Tuning a minibinder against a bacterial SLT domain protein

The target is a bacterial transglycosylase SLT domain-containing protein.

Target sequence: MEAQPEAEQEPELLYDVPMSDELQRYIREQAERQDVPFEIALAVIERESSYQPDAVSDTGDFGLMQINICNHRWLYEELGITDVMDPEQNIEAGLYILGQAFQKYDDPDKALMAYNMGDSGMKSAWSKGQHSSKYSRAVIETAQALKRKEH

Starting minibinder: MPSLSPANRTPEEERLIERAFDLQERLFGPAREDENRRIAEELFGGEGAYGAVAAAVVRIPLRSEENLERLVRVLERLNELFEEARRR

Backbone model:
């Protein structure tokens, strides 16, 4: 006879990625807030830092979503971000920025290119006929692969 | 609320925060990052030192003006050390 109460066992959409379940839930919450698909958020984090919260690039990019130092001032002023190396603050900041790009651009490749290379860089590439990049294609492919693995 | 939040800071706190951002950009911004990475590795014991130093000092403390003053002094000292190494 079945004895397990169904109401206590809700499935939740979490993927097998190298981070705590708590942090992954936070990412999902922030992605929903910013209207970014959850799998895109995870794919960006994988591509940017390989899930390393202490990642620092040669060009002044910090943490899980590789927030560039040029954003630190306005992120502090607008969102109260004080520590871009803190995993949750980095995620809040990064998904806010990524969400703005997705809100501004209908094309996912265009939005991801804008996130990765800035608006000016994306517009320059786009004007030359480059309507995707290695970065944008990789993020989209990874996000699609994540969804297929749920099978 | 901490006195260092954007909505609740004194002119002196604002000055210190702006100074901290200026120094962080000088130390870790793209214009000098390659050179500063090499200097950090030389001064602090090799691969990974730049990232470790950056991670320690790119935060703005919210708790007190004294902690913010301490951050600024650390950043100023780091900038001095990097400039001295650059000249040699």
């Amino acid at each position: 006879m079945e004895a397990q109460p169904e109401a206590e066992q809700e499935p939740e959409l979490l993927y097998d990625v190298p981070m705590s379940d708590e942090l992954q839930r936070y990412i999902r919450e922030q992605a929903e807030r910013q209207d970014v698909p959850f799998e895109i958020a995870l794919a960006v984090i994988e591509r940017e830092s390989s899930y390393q919260p202490d990642a620092v690039s040669d060009t002044g990019d910090f943490g899980l979503m590789q927030i560039n130092i040029c954003n630190h001032r306005w992120l502090y002023e607008e969102l109260g971000i004080t520590d871009v190396m803190d995993p949750e603050q980095n995620i809040e900041a990064g998904l806010y920025i990524l969400g703005q790009a997705f809100q501004k651009y209908d094309d996912p490749d265009k939005a991801l290119m804008a996130y990765n290379m800035g608006d000016s860089g994306m517009k320059s590439a786009w004007s030359k006929g480059q309507h995707s990049s290695k970065y944008s294609r990789a993020v989209i492919e990874t996000a699609q692969a994540l969804k297929r693995k749920e099978h | 609320m901490p006195s260092l939040s954007p909505a609740n800071r004194t002119p002196e706190e604002e000055r210190l925060i702006e100074r901290a951002f200026d120094l962080q950009e000088r130390l870790f911004g793209p214009a000098r990052e390659d050179e500063n990475r090499r200097i950090a590795e030389e001064l602090f014991g090799g691969e990974g030192a730049y990232g470790a130093v950056a991670a320690a000092v790119v935060r703005i403390p919210l708790r007190s003006e004294e902690n913010l003053e301490r951050l600024v002094r650390v950043l100023e000292r780091l900038n001095e050390l990097f400039e001295e190494a650059r000249r040699r």

Every structure and every change in binding here was computed rather than measured.

The first step was E25S, and the bottom line was poorer predicted binding. The binder's E25, in helix 1, had only grazed the target's I69 and R73, and serine made no lasting contact. The binder's R9 also lost its salt bridge to the target's E77, though a few new packing contacts appeared elsewhere. A long acidic side chain near an arginine may help even when it hardly touches.

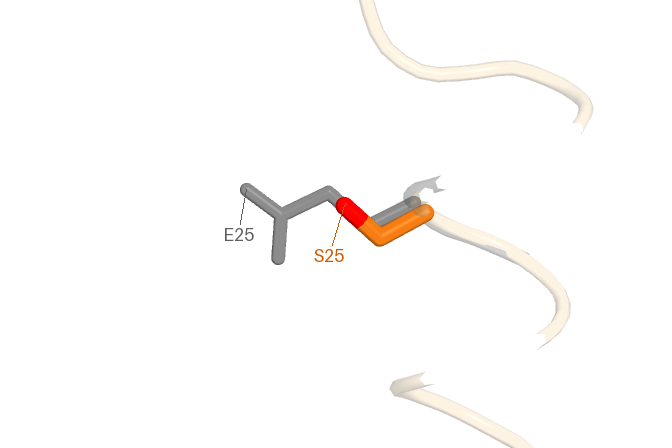
E25S, with the old side chain in gray and the new one in orange; target residues would be blue, but none is close enough to draw. Throughout, dashed lines are the polar contacts of just the one model drawn; the discussion ignores those that don't recur across predictions.

Next came E33A, and the predicted verdict was a severely impaired binder. From helix 2, E33 had hydrogen bonded to the backbone of the target's D58, T59 and G60 and packed against the first two, despite sharing a charge with D58. The alanine variant could not be placed on the target with confidence. Perhaps a methyl group left too little to rest against that loop.

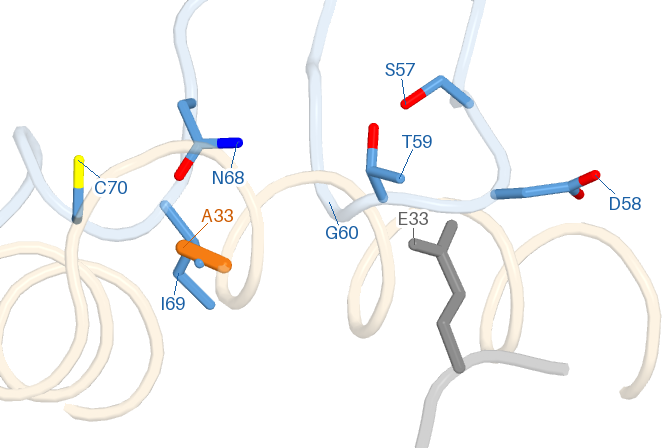
E33A beside the target's S57 to G60 and N68 to C70.

Honestly, F21Y+Q24I looked like a big step backward in the prediction. In helix 1, the binder's F21 had lain against the target's H72, R73 and Y76, while Q24 brushed I69 and H72. With both swapped, no reliable binding arrangement emerged, and this step could not divide the blame.

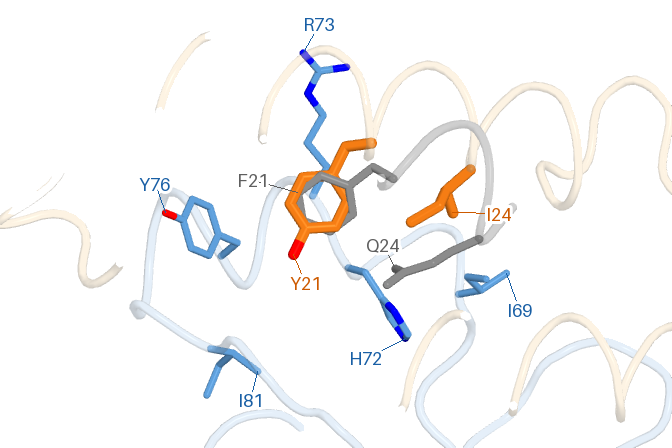
F21Y+Q24I with the target's I69, H72, R73, Y76 and I81.

The sequence containing E33Y was predicted to bind about as tightly as the starting design, which stayed the current lead. Tyrosine gave up the hydrogen bonds to the target's loop but still packed on T59, and it removed the like charge next to D58. Those hydrogen bonds were apparently dispensable when a large ring took their place.

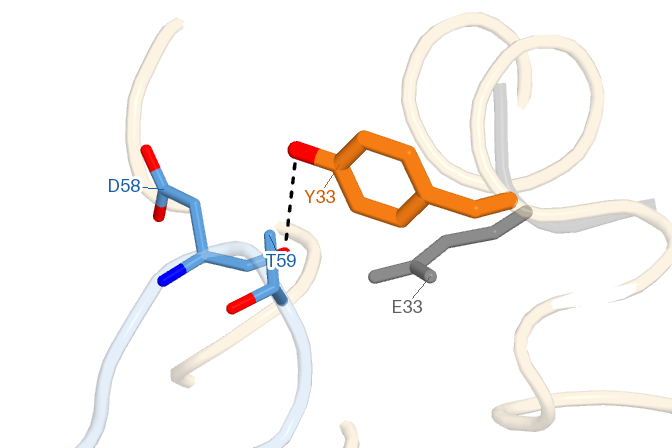
E33Y with the target's D58 and T59.

For the E18D+P30K variant, the modelled interface bound better, and this became the current lead. The shorter aspartate in helix 1 kept the salt bridge to the target's R73 and added a backbone hydrogen bond to it, though it remained near the like-charged E77. In the binder's following loop, P30 had packed on the target's T59, whereas lysine lay against C70. Either swap could have supplied the gain, and both were carried forward.

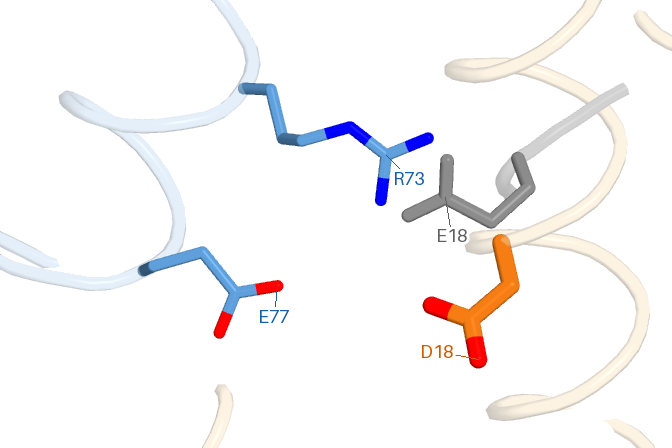
E18D with the target's R73 and E77.

The bottom line on L62F was weaker predicted binding. In the current lead, this binder loop leucine packed on the target's Y76 and T82, and its backbone hydrogen bonded to that of T82. Phenylalanine kept only the Y76 contact. A rigid ring probably fitted less well where the two backbones met.

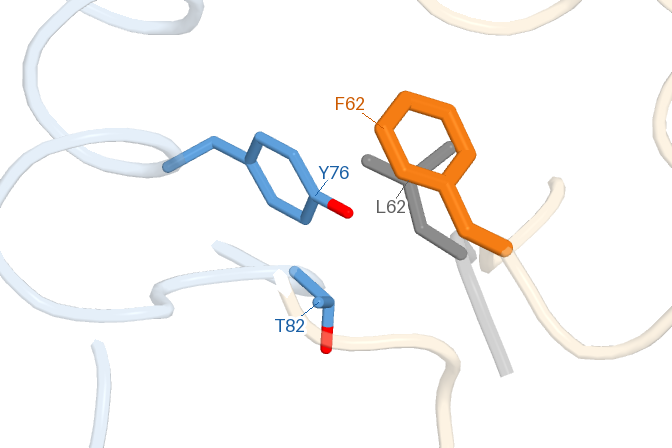
L62F with the target's Y76 and T82.

The verdict on Q24Y was a badly impaired binder, as modelled. Glutamine had just skimmed the target's I69 and H72. Tyrosine packed on H72, but the binder's D18 lost its salt bridge to R73. The extra bulk may have shifted helix 1, winning one contact at the expense of a better one.

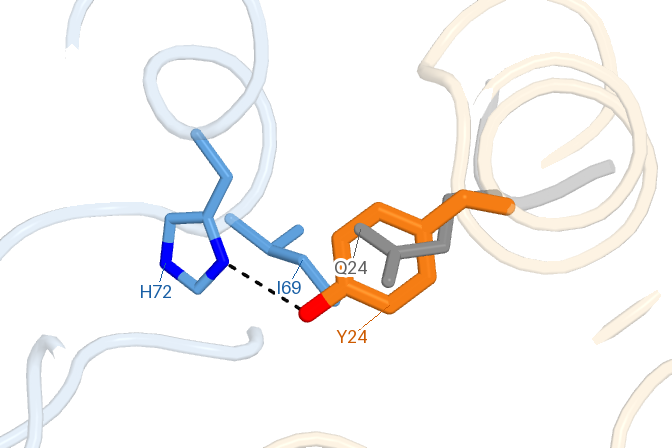
Q24Y with the target's I69 and H72.

The P6I mutant looked like a step backward in the model. Isoleucine packed on the target's Y76 and E77 just as proline had, but the binder's L4 lost its backbone hydrogen bond to Y76. Proline restricts the backbone, so it may have held the binder's N-terminal loop in shape for that bond.

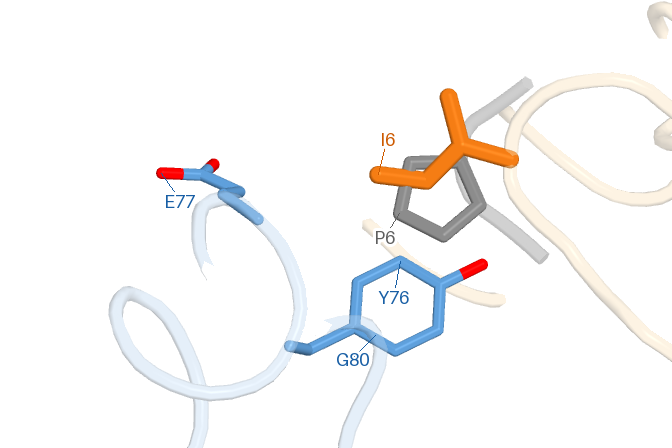
P6I with the target's Y76, E77 and G80.

The sequence containing R9D was expected to bind more loosely. Arginine, in the same binder loop, had hydrogen bonded to the target's Y76. Aspartate made no stable contact, and the bond from the binder's L4 to Y76 vanished again. The shorter side chain probably could not reach, and its charge was a poor match for the target's nearby E77.

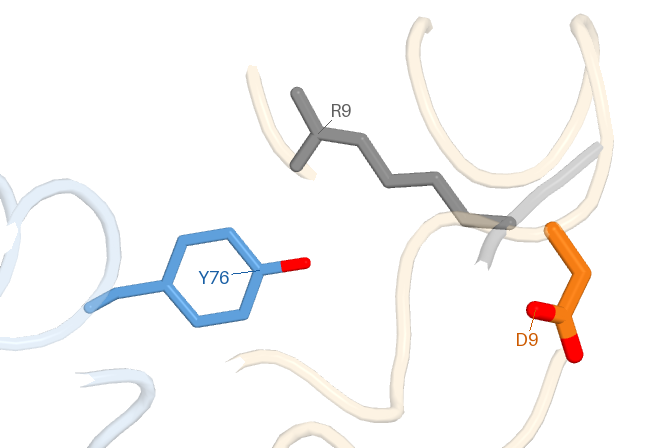
R9D with the target's Y76.

With L62Y, the interface was predicted to bind much worse. Leucine's packing on the target's Y76 and T82 and its backbone bond to T82 all disappeared, and tyrosine found no steady partner. The binder's loop seemed to resettle, with I60 taking over the T82 bond and R59 pairing with the target's D83, while K30 came off the target's C70. Neither aromatic ring suited this spot as leucine did.

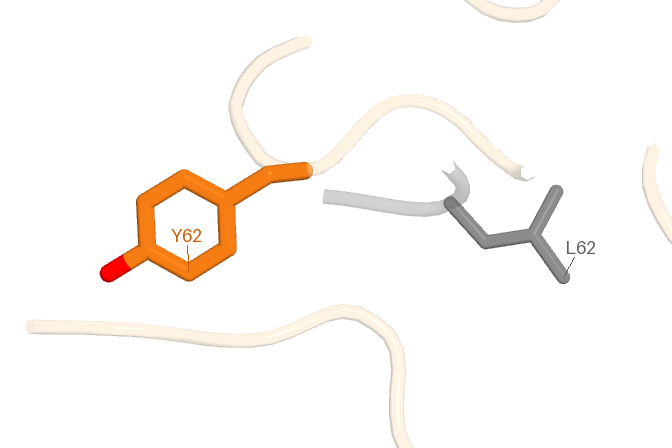
L62Y, with no target residue close enough to draw.

For A54L, the bottom line was poorer computed binding. Alanine in helix 3 had sat against the target's F62, and leucine reached G60 and I69 as well. However, the binder's K30 left the target's C70, and its Y50 left T59. The larger side chain may have propped the surfaces apart.

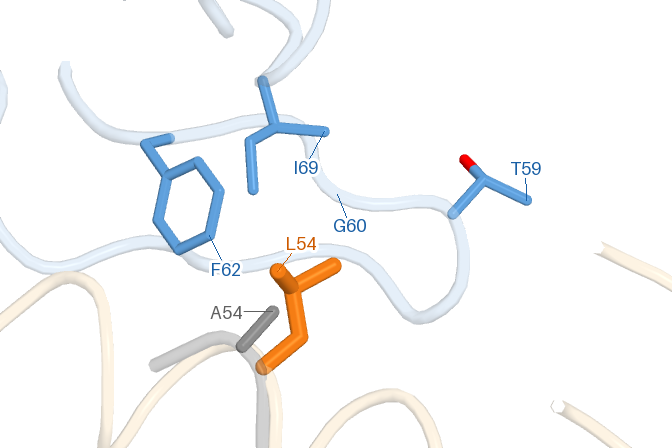
A54L with the target's T59, G60, F62 and I69.

R70I came next, and the predicted verdict was an improved binder, making it the current lead. Neither arginine nor isoleucine at this helix 4 position held a contact with the target. Elsewhere, the binder's E25 gained a salt bridge to the target's R73. That could have helped, but the contacts did not show how the swap brought it about.

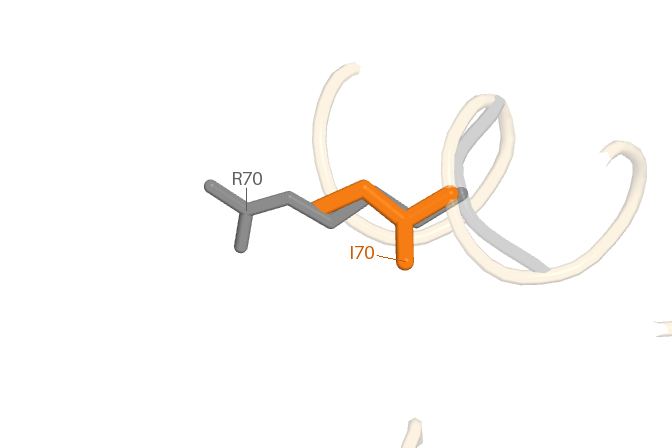
R70I, with no target residue near enough to show.

Honestly, the modelled A55L mutant looked like a setback. Alanine in helix 3 had packed on the target's V56 and F62, and leucine kept both and added M85. Nothing was visibly lost, so the contacts did not explain the drop, though crowding was one possibility.

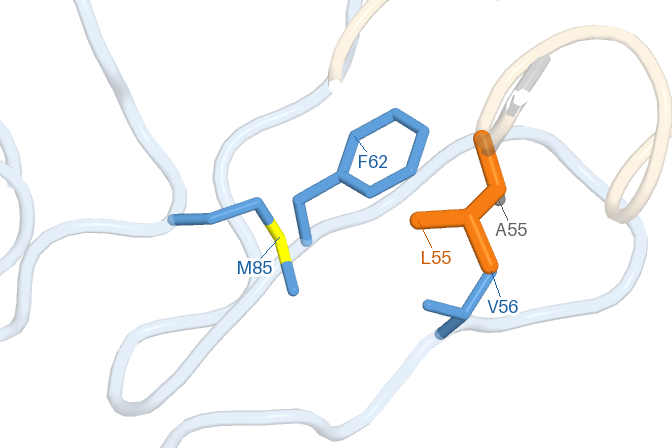
A55L with the target's V56, F62 and M85.

The sequence containing P61R was predicted to hold the target more loosely. This binder loop proline had rested on the target's D83, while arginine hydrogen bonded to H72 instead. The neighboring L62 picked up D83 but lost its Y76 packing and its backbone bond to T82, and the binder's V58 came away from H72. Proline's stiffness had probably kept these neighbors in position.

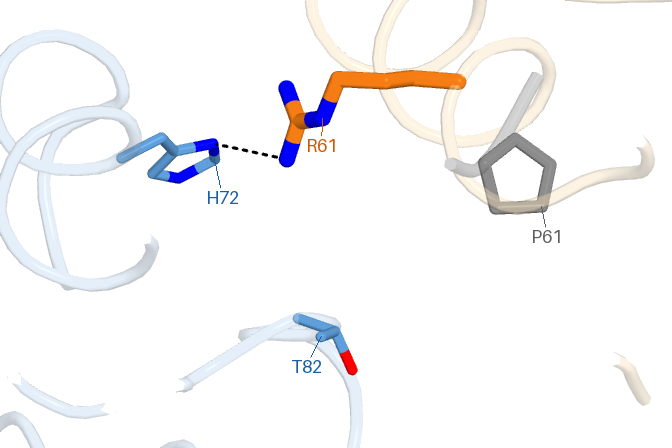
P61R with the target's H72 and T82.

For the E13Q variant, the computed interface bound better, and it took over as the current lead. This helix 1 position had no persistent contact with the target before or after. Removing a negative charge might have helped against an acidic target, but the contacts offered no explanation.

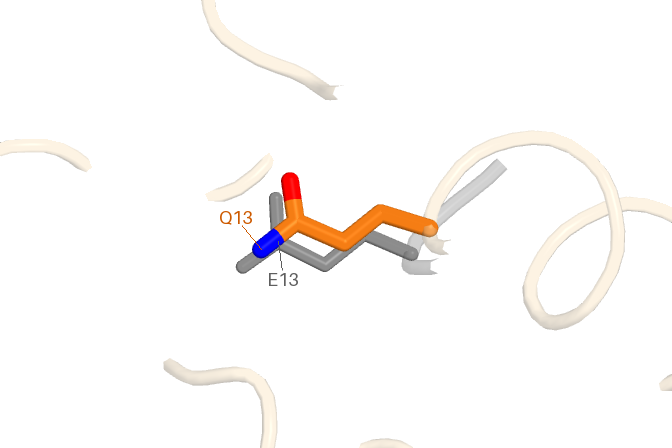
E13Q, with no target residue within drawing range.

The bottom line on A54L+V58W was far poorer predicted binding. In helix 3, the binder's V58 had nestled among the target's F62, I69, H72 and M85. Tryptophan traded M85 for V84, and leucine at 54 added G60 to its F62 contact. The binder's R37 gained a salt bridge to the target's D58, but its Q24, E25 and K30 lost their holds on I69, R73 and C70, respectively. The combined bulk likely displaced the binder. A54L had already hurt alone, so tryptophan's share was uncertain.

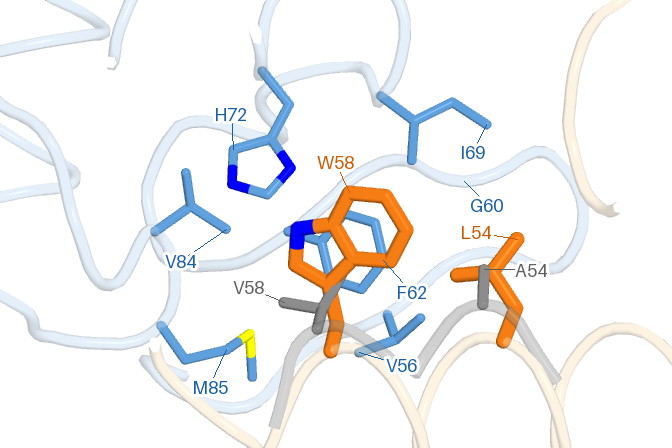
A54L+V58W with the target's V56, G60, F62, I69, H72, V84 and M85.

For L4V+E33L, the predicted verdict was a heavily impaired binder. Valine kept the backbone hydrogen bond to the target's Y76, and leucine packed on T59, which the binder's E33 by now only grazed. The binder's E25 lost its salt bridge to the target's R73, and A55 came off the target's F62. The local contacts did not account for so large a fall, and neither swap could be singled out.

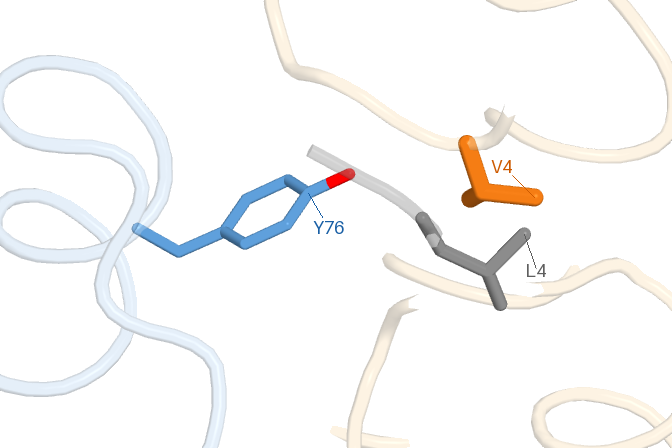
L4V with the target's Y76.

The R9F mutant looked like a step backward in the prediction. Phenylalanine packed on the target's Y76 where arginine had hydrogen bonded to it. The binder's E14 gained a hydrogen bond to Y76, but L4 lost its own, and A55 slipped off the target's F62. As with aspartate, replacing arginine seemed to unsettle the binder's N-terminal loop.

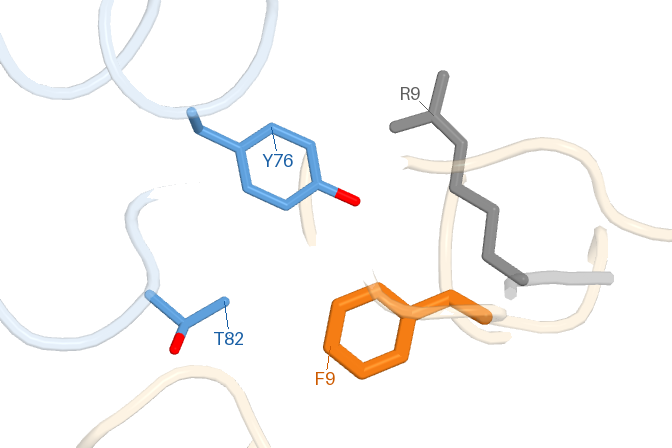
R9F with the target's Y76 and T82.

The sequence containing F21Y alone was predicted to bind more loosely. Tyrosine touched the same target residues as phenylalanine, H72, R73 and Y76, yet the binder's E25 lost its salt bridge to R73 and A55 left the target's F62. The added hydroxyl may have been awkward to fit into a snug site. It could have contributed to the earlier F21Y+Q24I result too.

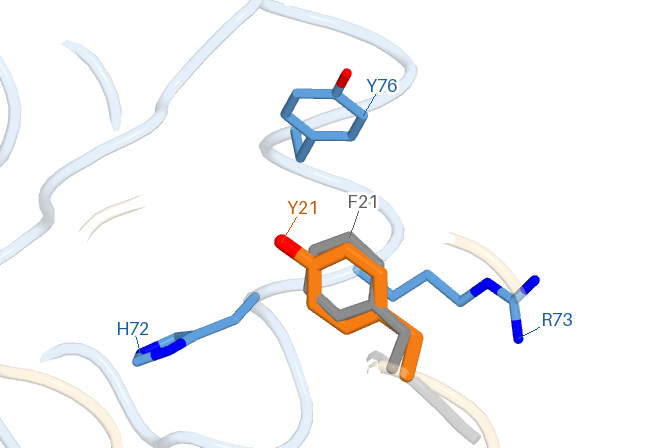
F21Y with the target's H72, R73 and Y76.

The best design overall carried E13Q+E18D+P30K+R70I. It was predicted to bind far better than the start, with a confidently modelled interface.

Final sequence: MPSLSPANRTPEQERLIDRAFDLQERLFGKAREDENRRIAEELFGGEGAYGAVAAAVVRIPLRSEENLEILVRVLERLNELFEEARRR

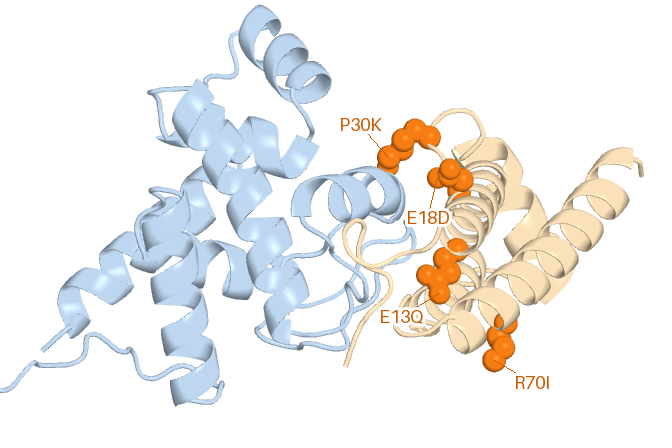
The final complex, with the target in pale blue, the binder in pale orange and the side chains that differ from the start as orange spheres.

The predictions favor a binder built around the target's helix from I69 to E77. The target's R73 takes acidic partners, here the binder's D18, D22 and E25, with F21 laid across the target's H72, R73 and Y76. Y76 is further surrounded by the binder's L4 backbone, P6, R9, I17 and L62. The models prefer proline at binder positions 6 and 61, arginine at 9 and leucine at 62, which appear to preserve the backbone hydrogen bonds to the target's Y76 and T82. Against the target's hydrophobic V56, F62, I69 and M85, they favor compact side chains, namely the binder's A54, A55 and V58.

On this evidence, the swaps to avoid are extra bulk in helix 3, aromatic rings at binder positions 24 and 62, a hydroxyl on F21, and trimming E25 to serine or E33 to alanine. New contacts often came with poorer predicted binding, while two of the gains, R70I and E13Q, came from binder positions with no steady target contact.